The chemical problem at this site on the YqcC family protein from Oceanospirillales is to cover an oily surface of aromatic and aliphatic side chains while accommodating the charges and exposed backbone among them. The starting design is a helical minibinder of 83 residues. All structures and binding effects here are computed, not measured.

Target: MTDPRAPTVSVLLDDIEIELRNLGVWSGQPPSPEAFASNVPFFADRMNFDEWLQWVLLPRFRALIEGALPLPERCQIAPMAEESLKHIEQDTQAIIDLLHQLDGVFSSAL

Starting binder: EEEEEEERIERVIHAALSFYLSFLAASLRLLSSSRSPALPVVSASEIRLFGEMKSSAGWSRARRQMRAYFRRQRRRRREEEEQ

Modelled complex:
């Protein structure tokens, strides 16, 4: 059974990518293989949260949608983003708002 | 004031780890799908972390790791503001 939230989530993921590009933190070069072997949640000891969004969150969510696989049962990522994007000089409110919208998709399912 | 900030940070940590665990559970479905190419790969470390976070000890370790992370982020911001 295809998750009816998938089209909405897909649009939000695209908007999140656009904002990562606007902020100048979207990279064509992935973090080192050692970063992906981290045993800390979000690979927090080895990569910035914006890198985690680009290289982990977006690809995995997109793969789940493309494969019609179940999405996460809960999403509350915006509070993490508010604490973890402070190193970015530009105003990050747009991407934080998008992450709140993403969280909201999963809150209404409960 | 400081107690309220610490309580807020603990709520942020709880929400973040609860999400991370749900996200990992979903990510593991990609390992059993022929539609999942090498990227995005779930590492052996993440599989171990997923199992550990279900236990009280593993959850406590993850919580301590996130507190250390947020302390580093606060120091980084303070140093930038002092320039």
């Amino acid at each position: 059974m295809t998750d009816p939230r998938a089209p909405t989530v897909s649009v939000l993921l695209d908007d999140i990518e656009i904002e990562l590009r606007n902020l100048g933190v979207w990279s064509g070069q992935p973090p080192s293989p050692e970063a992906f072997a981290s045993n800390v949640p979000f690979f927090a000891d080895r990569m910035n949260f914006d890198e985690w969004l680009q290289w982990v969150l977006l690809p995995r969510f997109r793969a789940l949608i493309e494969g019609a696989l179940p999405l996460p049962e809960r999403c509350q990522i915006a509070p993490m983003a508010e604490e973890s994007l402070k190193h970015i000089e530009q105003d990050t409110q747009a991407i934080i708002d998008l992450l709140h919208q993403l969280d909201g998709v999963f809150s209404s399912a409960l | 004031e400081e107690e309220e900030e610490e309580e807020r940070i603990e709520r942020v940590i709880h929400a973040a780890l609860s999400f991370y665990l749900s996200f990992l559970a979903a990510s593991l479905r990609l390992l059993s799908s022929s539609r999942s190419p090498a990227l995005p790969v779930v590492s052996a470390s993440e599989i171990r972390l997923f199992g550990e976070m279900k236990s009280s000890a593993g959850w406590s370790r993850a919580r301590r790791q996130m507190r250390a992370y947020f302390r580093r982020q606060r120091r980084r911001r303070r140093e930038e503001e002092e320039q």

Each mutant is compared with the parent sequence, the best design so far, and succeeds it only if predicted to be better. Replacements are always in the binder, and the residues it touches are the target's.

The first mutant carries S27D, P40Y and L49M. The binder's Ser27 lies against Arg60, Pro40 against Pro59, and Leu49 against Val40 and Pro41. With these introduced, the predicted verdict is no real change. Asp27 forms a salt bridge with Arg60, Tyr40 moves onto that arginine and Met49 adds Asn39, all without evident net benefit.

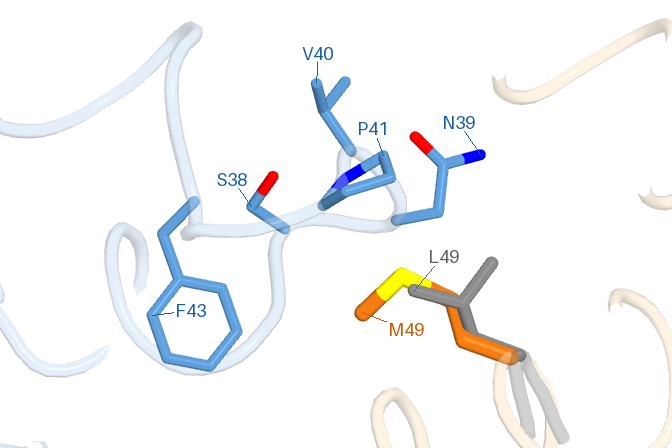
L49M beside the target's Asn39, Val40 and Pro41, with the old side chain gray, the new one orange and the target blue. These views use one predicted model apiece and draw its polar contacts as dashes; the text goes by what most predictions agree on, which may be fewer bonds.

Next come R8V, F23Y and L30Y, all in helix 1. The binder's Arg8 pairs with Glu83, Phe23 nestles among Trp52, Val56, Leu57, Arg60 and Phe61, and Leu30 meets Arg60, Ala63 and Leu64. Swap these in and the binder ends up weaker in the model. The salt bridge goes, Tyr30 shifts toward Leu69, and Tyr23 hydrogen-bonds to Arg60 but leaves Val56, Leu57 and Phe61. Poorer hydrophobic packing may be the cost.

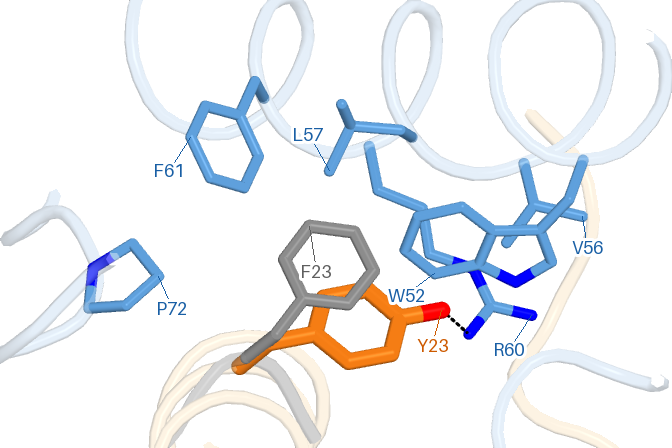
F23Y among the target's Trp52, Val56, Leu57, Arg60 and Phe61.

Y20K, R29N and F70Y alter the binder's Tyr20, which rests on Pro41, Phe42 and Trp52; Arg29, which hydrogen-bonds to the Pro70 backbone; and Phe70, which covers Met80 and Glu83. Once they are made, the predicted interaction is undermined. Asn29 loses the hydrogen bond, and Tyr70 trades Met80 for a bond to Ser84. Lys20 keeps only Phe42 and brings positive charge near Arg60, probably a poor exchange for a ring.

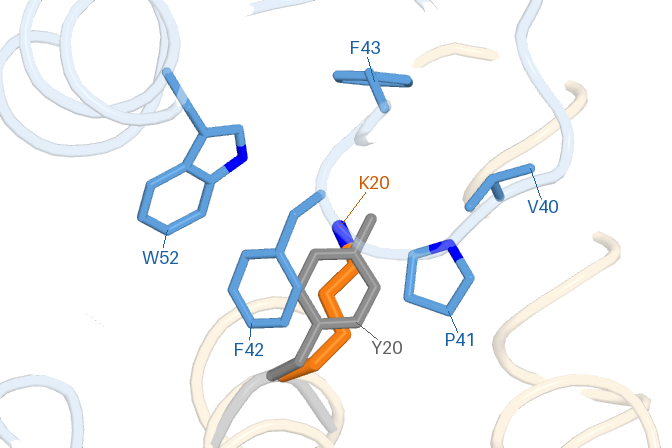
Y20K facing the target's Pro41, Phe42 and Trp52.

Another mutant combines R8E, A16Y, P40D and Y69Q. Besides the contacts of its Arg8 and Pro40, the parent sequence has Ala16 against Phe42 and Met80, and Tyr69 against Ala44, Met80 and Ser84. Predicted binding worsens. Both new acids disengage, and Gln69 retains only Ala44. Tyr16 reaches Ile77, but the binder's Phe19 and Tyr20 lose contacts, suggesting crowding.

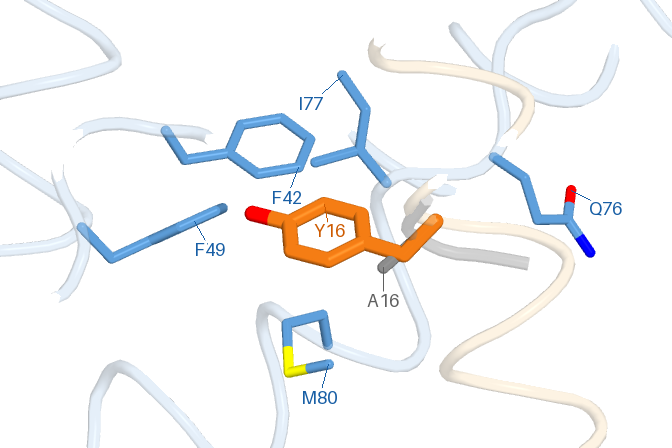
A16Y near the target's Phe42, Ile77 and Met80.

R8E returns with L17I, Y20F and L49Y. The binder's Leu17, Tyr20 and Leu49 all touch Pro41, while Arg8 reaches Glu83. This set leaves a weaker predicted binder. Phe20 keeps the tyrosine's packing partners, but Glu8 and Ile17 make no lasting contact and Tyr49 exchanges Val40 for Asn39. The damage may therefore lie outside position 20.

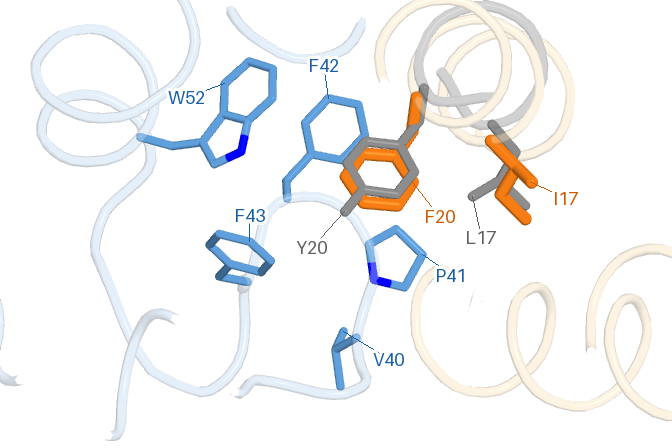
Y20F and L17I beside the target's Pro41, Phe42 and Trp52.

F23Y is now joined by R35N, P40S and V41R in the binder's loop, where Arg35 touches Gly67, Pro40 touches Pro59, and the Val41 backbone bonds to Arg60. With these introduced, the computed verdict is little change. Asn35 disengages, while Ser40 and Arg41 both bond to Arg60 through backbone, which needs no particular side chain. Tyr23 this time retains Leu57 and Phe61, so the hydroxyl seems tolerable in some settings.

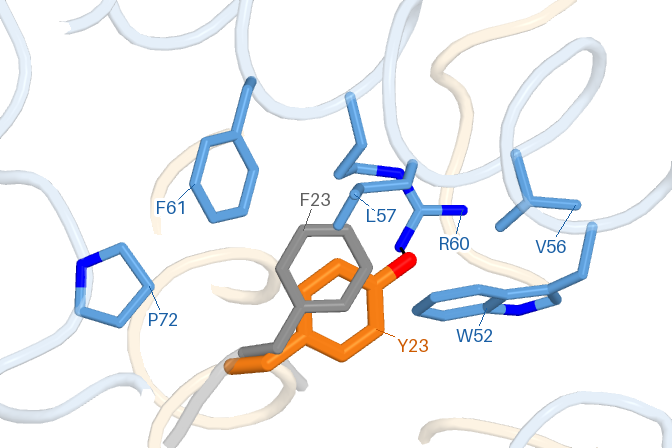
F23Y with the target's Trp52, Leu57, Arg60 and Phe61.

Then come I9R, L17I and R76H. The binder's Ile9 grazes Glu83, Leu17 touches Pro41, and Arg76 bonds to Asn48 and leans on His87. Swap them in and the design is expected to bind much like the parent sequence. His76 keeps only His87, positions 9 and 17 disengage, and the binder's Arg8 loses its salt bridge. These contacts appear dispensable.

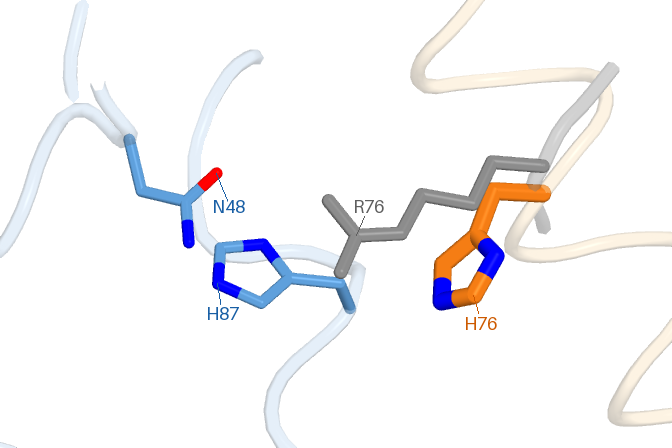
R76H near the target's Asn48 and His87.

V12M, F23Y and S27K run along helix 1, where Val12 touches Pro79, Phe23 occupies its hydrophobic pocket and Ser27 adjoins Arg60. Once they are made, the modelled interaction is severely undermined. Met12 adds Glu83, but Tyr23 leaves Leu57 and Phe61, and Lys27 puts positive charge beside Arg60. Repulsion is a plausible contributor, since the earlier mutant with aspartate here held its ground.

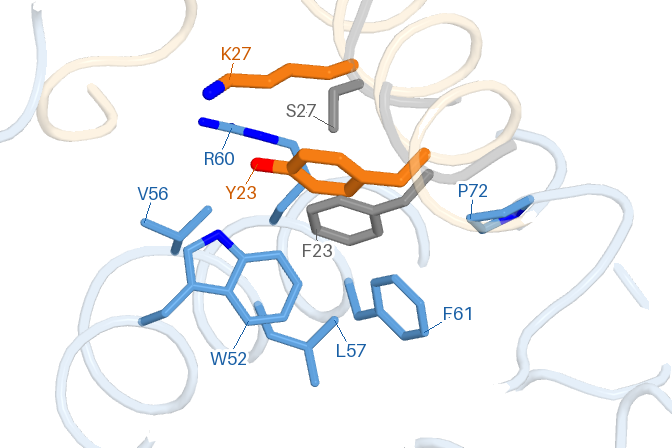
F23Y and S27K around the target's Trp52, Val56 and Arg60.

A25R, L49Q and Y69F involve all three helices. The binder's Ala25 has no steady partner, Leu49 lies on Val40 and Pro41, and Tyr69 touches Ala44 and Met80 and bonds to Ser84. Predicted binding improves, and this becomes the parent sequence. Arg25 only brushes Glu73 and Phe69 keeps just Ala44, but Gln49 hydrogen-bonds to the backbone of Ser38 and Val40. An amide may satisfy this exposed loop as leucine, methionine and tyrosine did not, though its effect is not isolated.

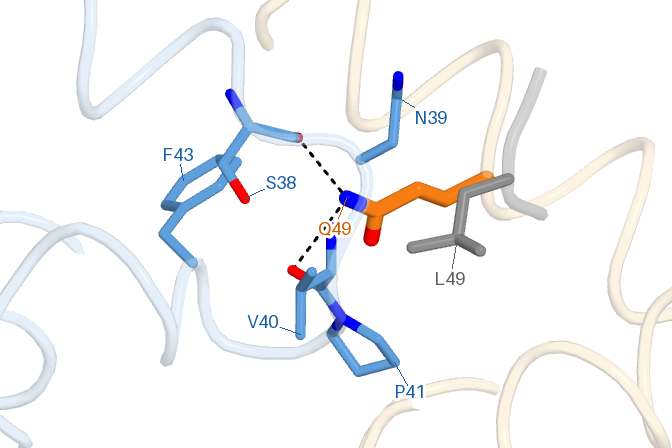
L49Q against the target's Ser38, Asn39 and Val40.

On this background come Y20A, P40S and E46R. The binder's Tyr20 now also bonds to the Phe42 backbone, Pro40 still meets Pro59, and Glu46 touches Phe43 and pairs with Arg60. The replacements leave a far weaker predicted binder. Ala20 reaches only Phe42, and Ser40 disengages. Arg46 finds hydrogen bonds to Phe36, Ser38 and Asn39, but these probably cannot repay a missing ring and a salt bridge turned into repulsion.

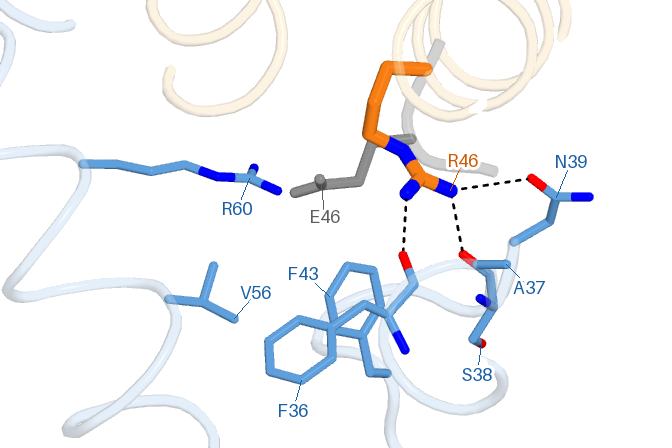
E46R near the target's Phe36, Ser38, Asn39, Phe43 and Arg60.

Y20K reappears with R35N, L39M and R48L. Apart from Tyr20 on its aromatic patch, the binder's Arg35 skims Glu66, Leu39 has no steady partner, and Arg48 bonds to Asn39. With these introduced, the predicted verdict is impairment. Lys20 touches Pro41 and bonds to the Asn39 backbone but abandons Phe42 and Trp52; the other new residues stay unengaged. Losing the ring again looks costly.

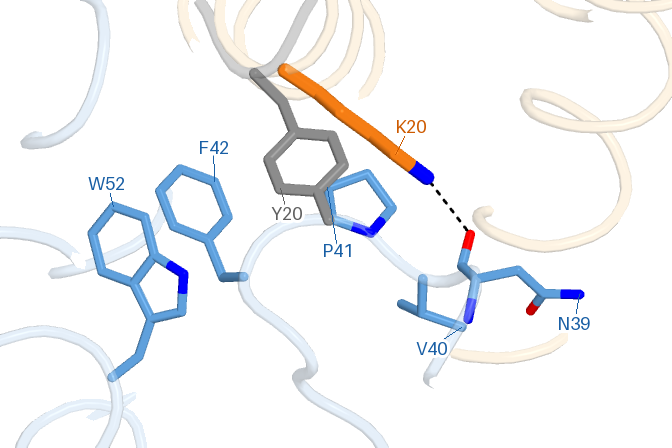
Y20K by the target's Asn39, Pro41, Phe42 and Trp52.

L30H, V42T and Q49P affect the binder's Leu30, against Ala63, Leu64 and Leu69; Val42, faintly touching Arg60; and Gln49, bonded to the target's loop. Swap them in and the binder ends up much weaker in the model. Thr42 changes little, but His30 keeps only Leu69. Pro49 loses the hydrogen bonds and may also distort helix 2.

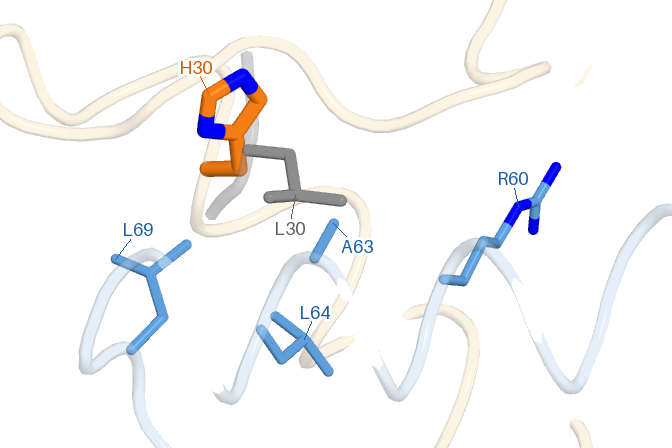
L30H beside the target's Ala63, Leu64 and Leu69.

Next are S22A, P40A, Q65R and M66L. The binder's Ser22 bonds to the backbone of Glu73 and Arg74, Pro40 meets Pro59, Gln65 touches Val40 and Pro41, and Met66 touches Pro41 and Met80. Once these are made, the predicted interaction is strengthened, giving a new parent sequence. Ala22 rests on Glu73, Arg65 on Asn39 and Val40, and Leu66 makes only glancing contacts. Ala40 adds a backbone bond to Arg60, and the binder's Pro37 and Leu39 settle onto the target, so a better-seated loop may contribute.

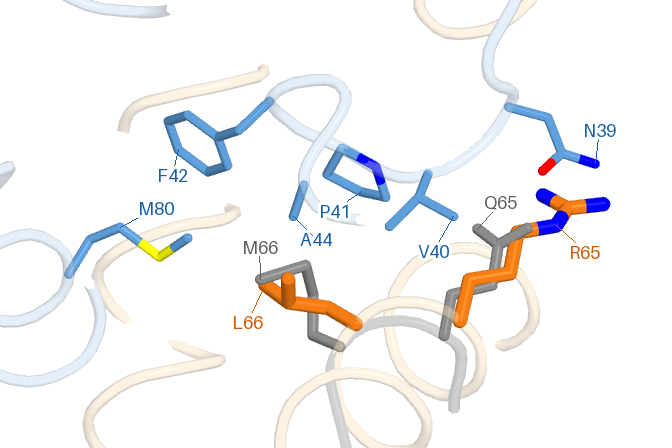
Q65R and M66L near the target's Asn39, Val40, Pro41 and Met80.

Another mutant brings I9R, F19Y, R35V and L66T. The binder's Phe19 is surrounded by Phe42, Trp52, Leu57, Cys75, Gln76 and Ile77; Ile9 touches Glu83, Arg35 skims Glu66, and Leu66 grazes residues including Pro41 and Met80. Predicted binding worsens sharply. Val35 meets Glu66 and Gly67, but Arg9 and Thr66 hardly engage, and Tyr19 loses Trp52 and Gln76. An enclosed, oily pocket may have no place for a hydroxyl.

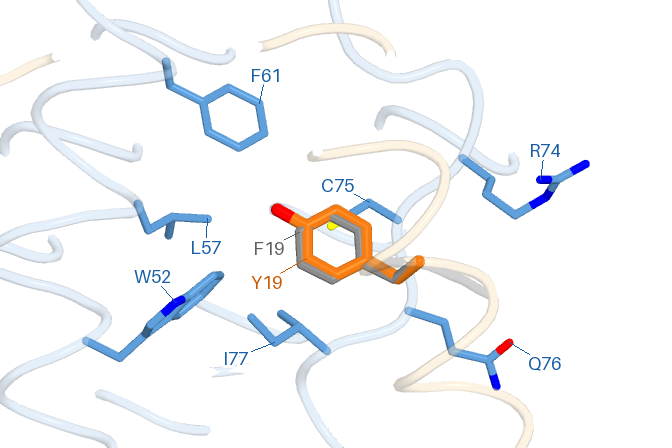
F19Y among the target's Trp52, Leu57, Cys75, Gln76 and Ile77.

A15S, S27N and A62G alter the binder's Ala15, on Gln76; Ser27, now hydrogen-bonded to Arg60; and Ala62, just reaching Pro41. They leave a weaker predicted binder. Each new residue keeps its partner, so direct contacts explain little. Serine and glycine favor helices less than alanine does, which might matter.

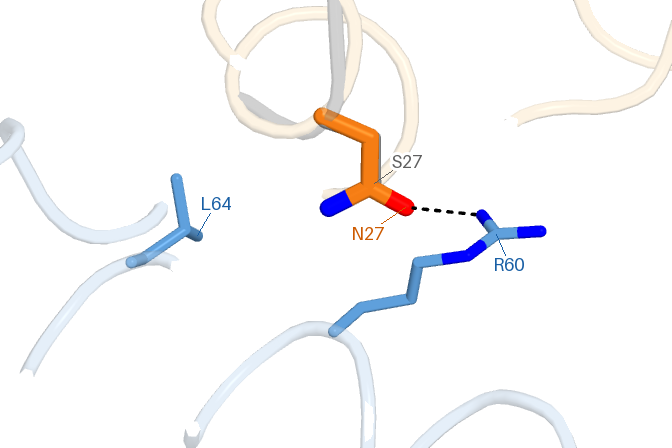
S27N beside the target's Arg60 and Leu64.

With S18P, K54R and F70L, the binder changes Ser18, which grazes Arg74; Lys54, which has no steady partner; and Phe70, on Met80 and Glu83. The predicted verdict is improvement, and the replacements are kept. Pro18 rests against Arg74, Arg54 stays unengaged and Leu70 retains Met80. The binder's Val12 gains Met80 and Ala15 gains Pro79, perhaps reflecting repacking, though the contacts give no clear cause.

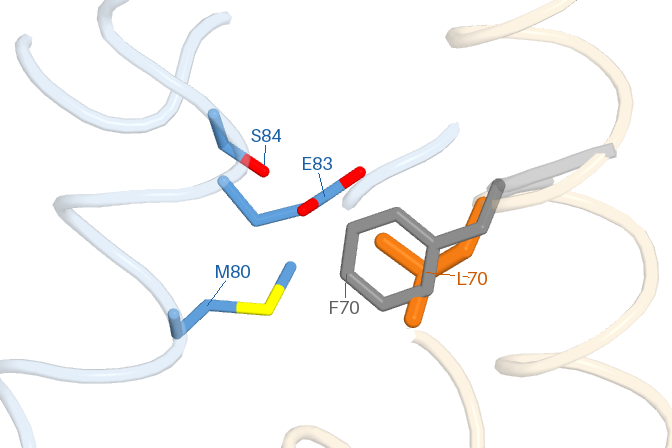
F70L near the target's Met80, Glu83 and Ser84.

That mutant is the best overall, predicted to bind far better than the start, with a confidently modelled interface. It carries S18P, S22A, A25R, P40A, L49Q, K54R, Q65R, M66L, Y69F and F70L.

Final binder: EEEEEEERIERVIHAALPFYLAFLRASLRLLSSSRSPALAVVSASEIRQFGEMRSSAGWSRARRRLRAFLRRQRRRRREEEEQ

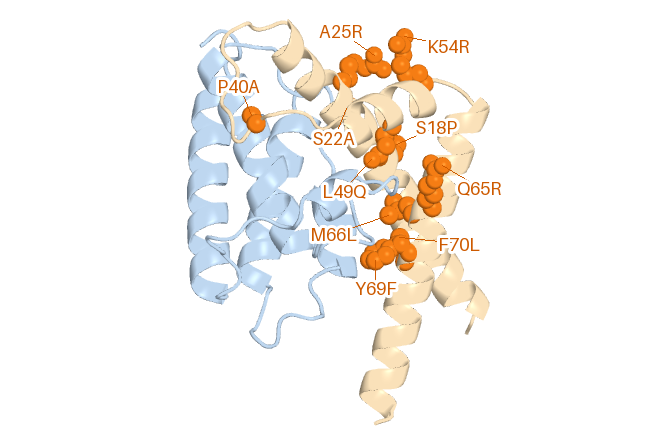
The final complex, with the target pale blue, the binder pale orange and side chains that differ from the start as orange spheres.

The predictions favor a hydrophobic helix 1 face, with the binder's Phe19, Tyr20 and Phe23 gathered around the target's Trp52, a small residue at 16, and Leu30 against Ala63 and Leu64. Around the target's Arg60 they favor Glu46, serine or aspartate at 27, and backbone hydrogen bonds from positions 40 and 41. The binder's Gln49 suits the exposed backbone at Ser38, while leucines at 66 and 70 cover Met80. Because replacements came in groups, these preferences are inferences. The things to avoid appear to be positive side chains at 27 or 46, loss of the ring at 20, a hydroxyl on the ring at 19, histidine or tyrosine at 30, and proline at 49.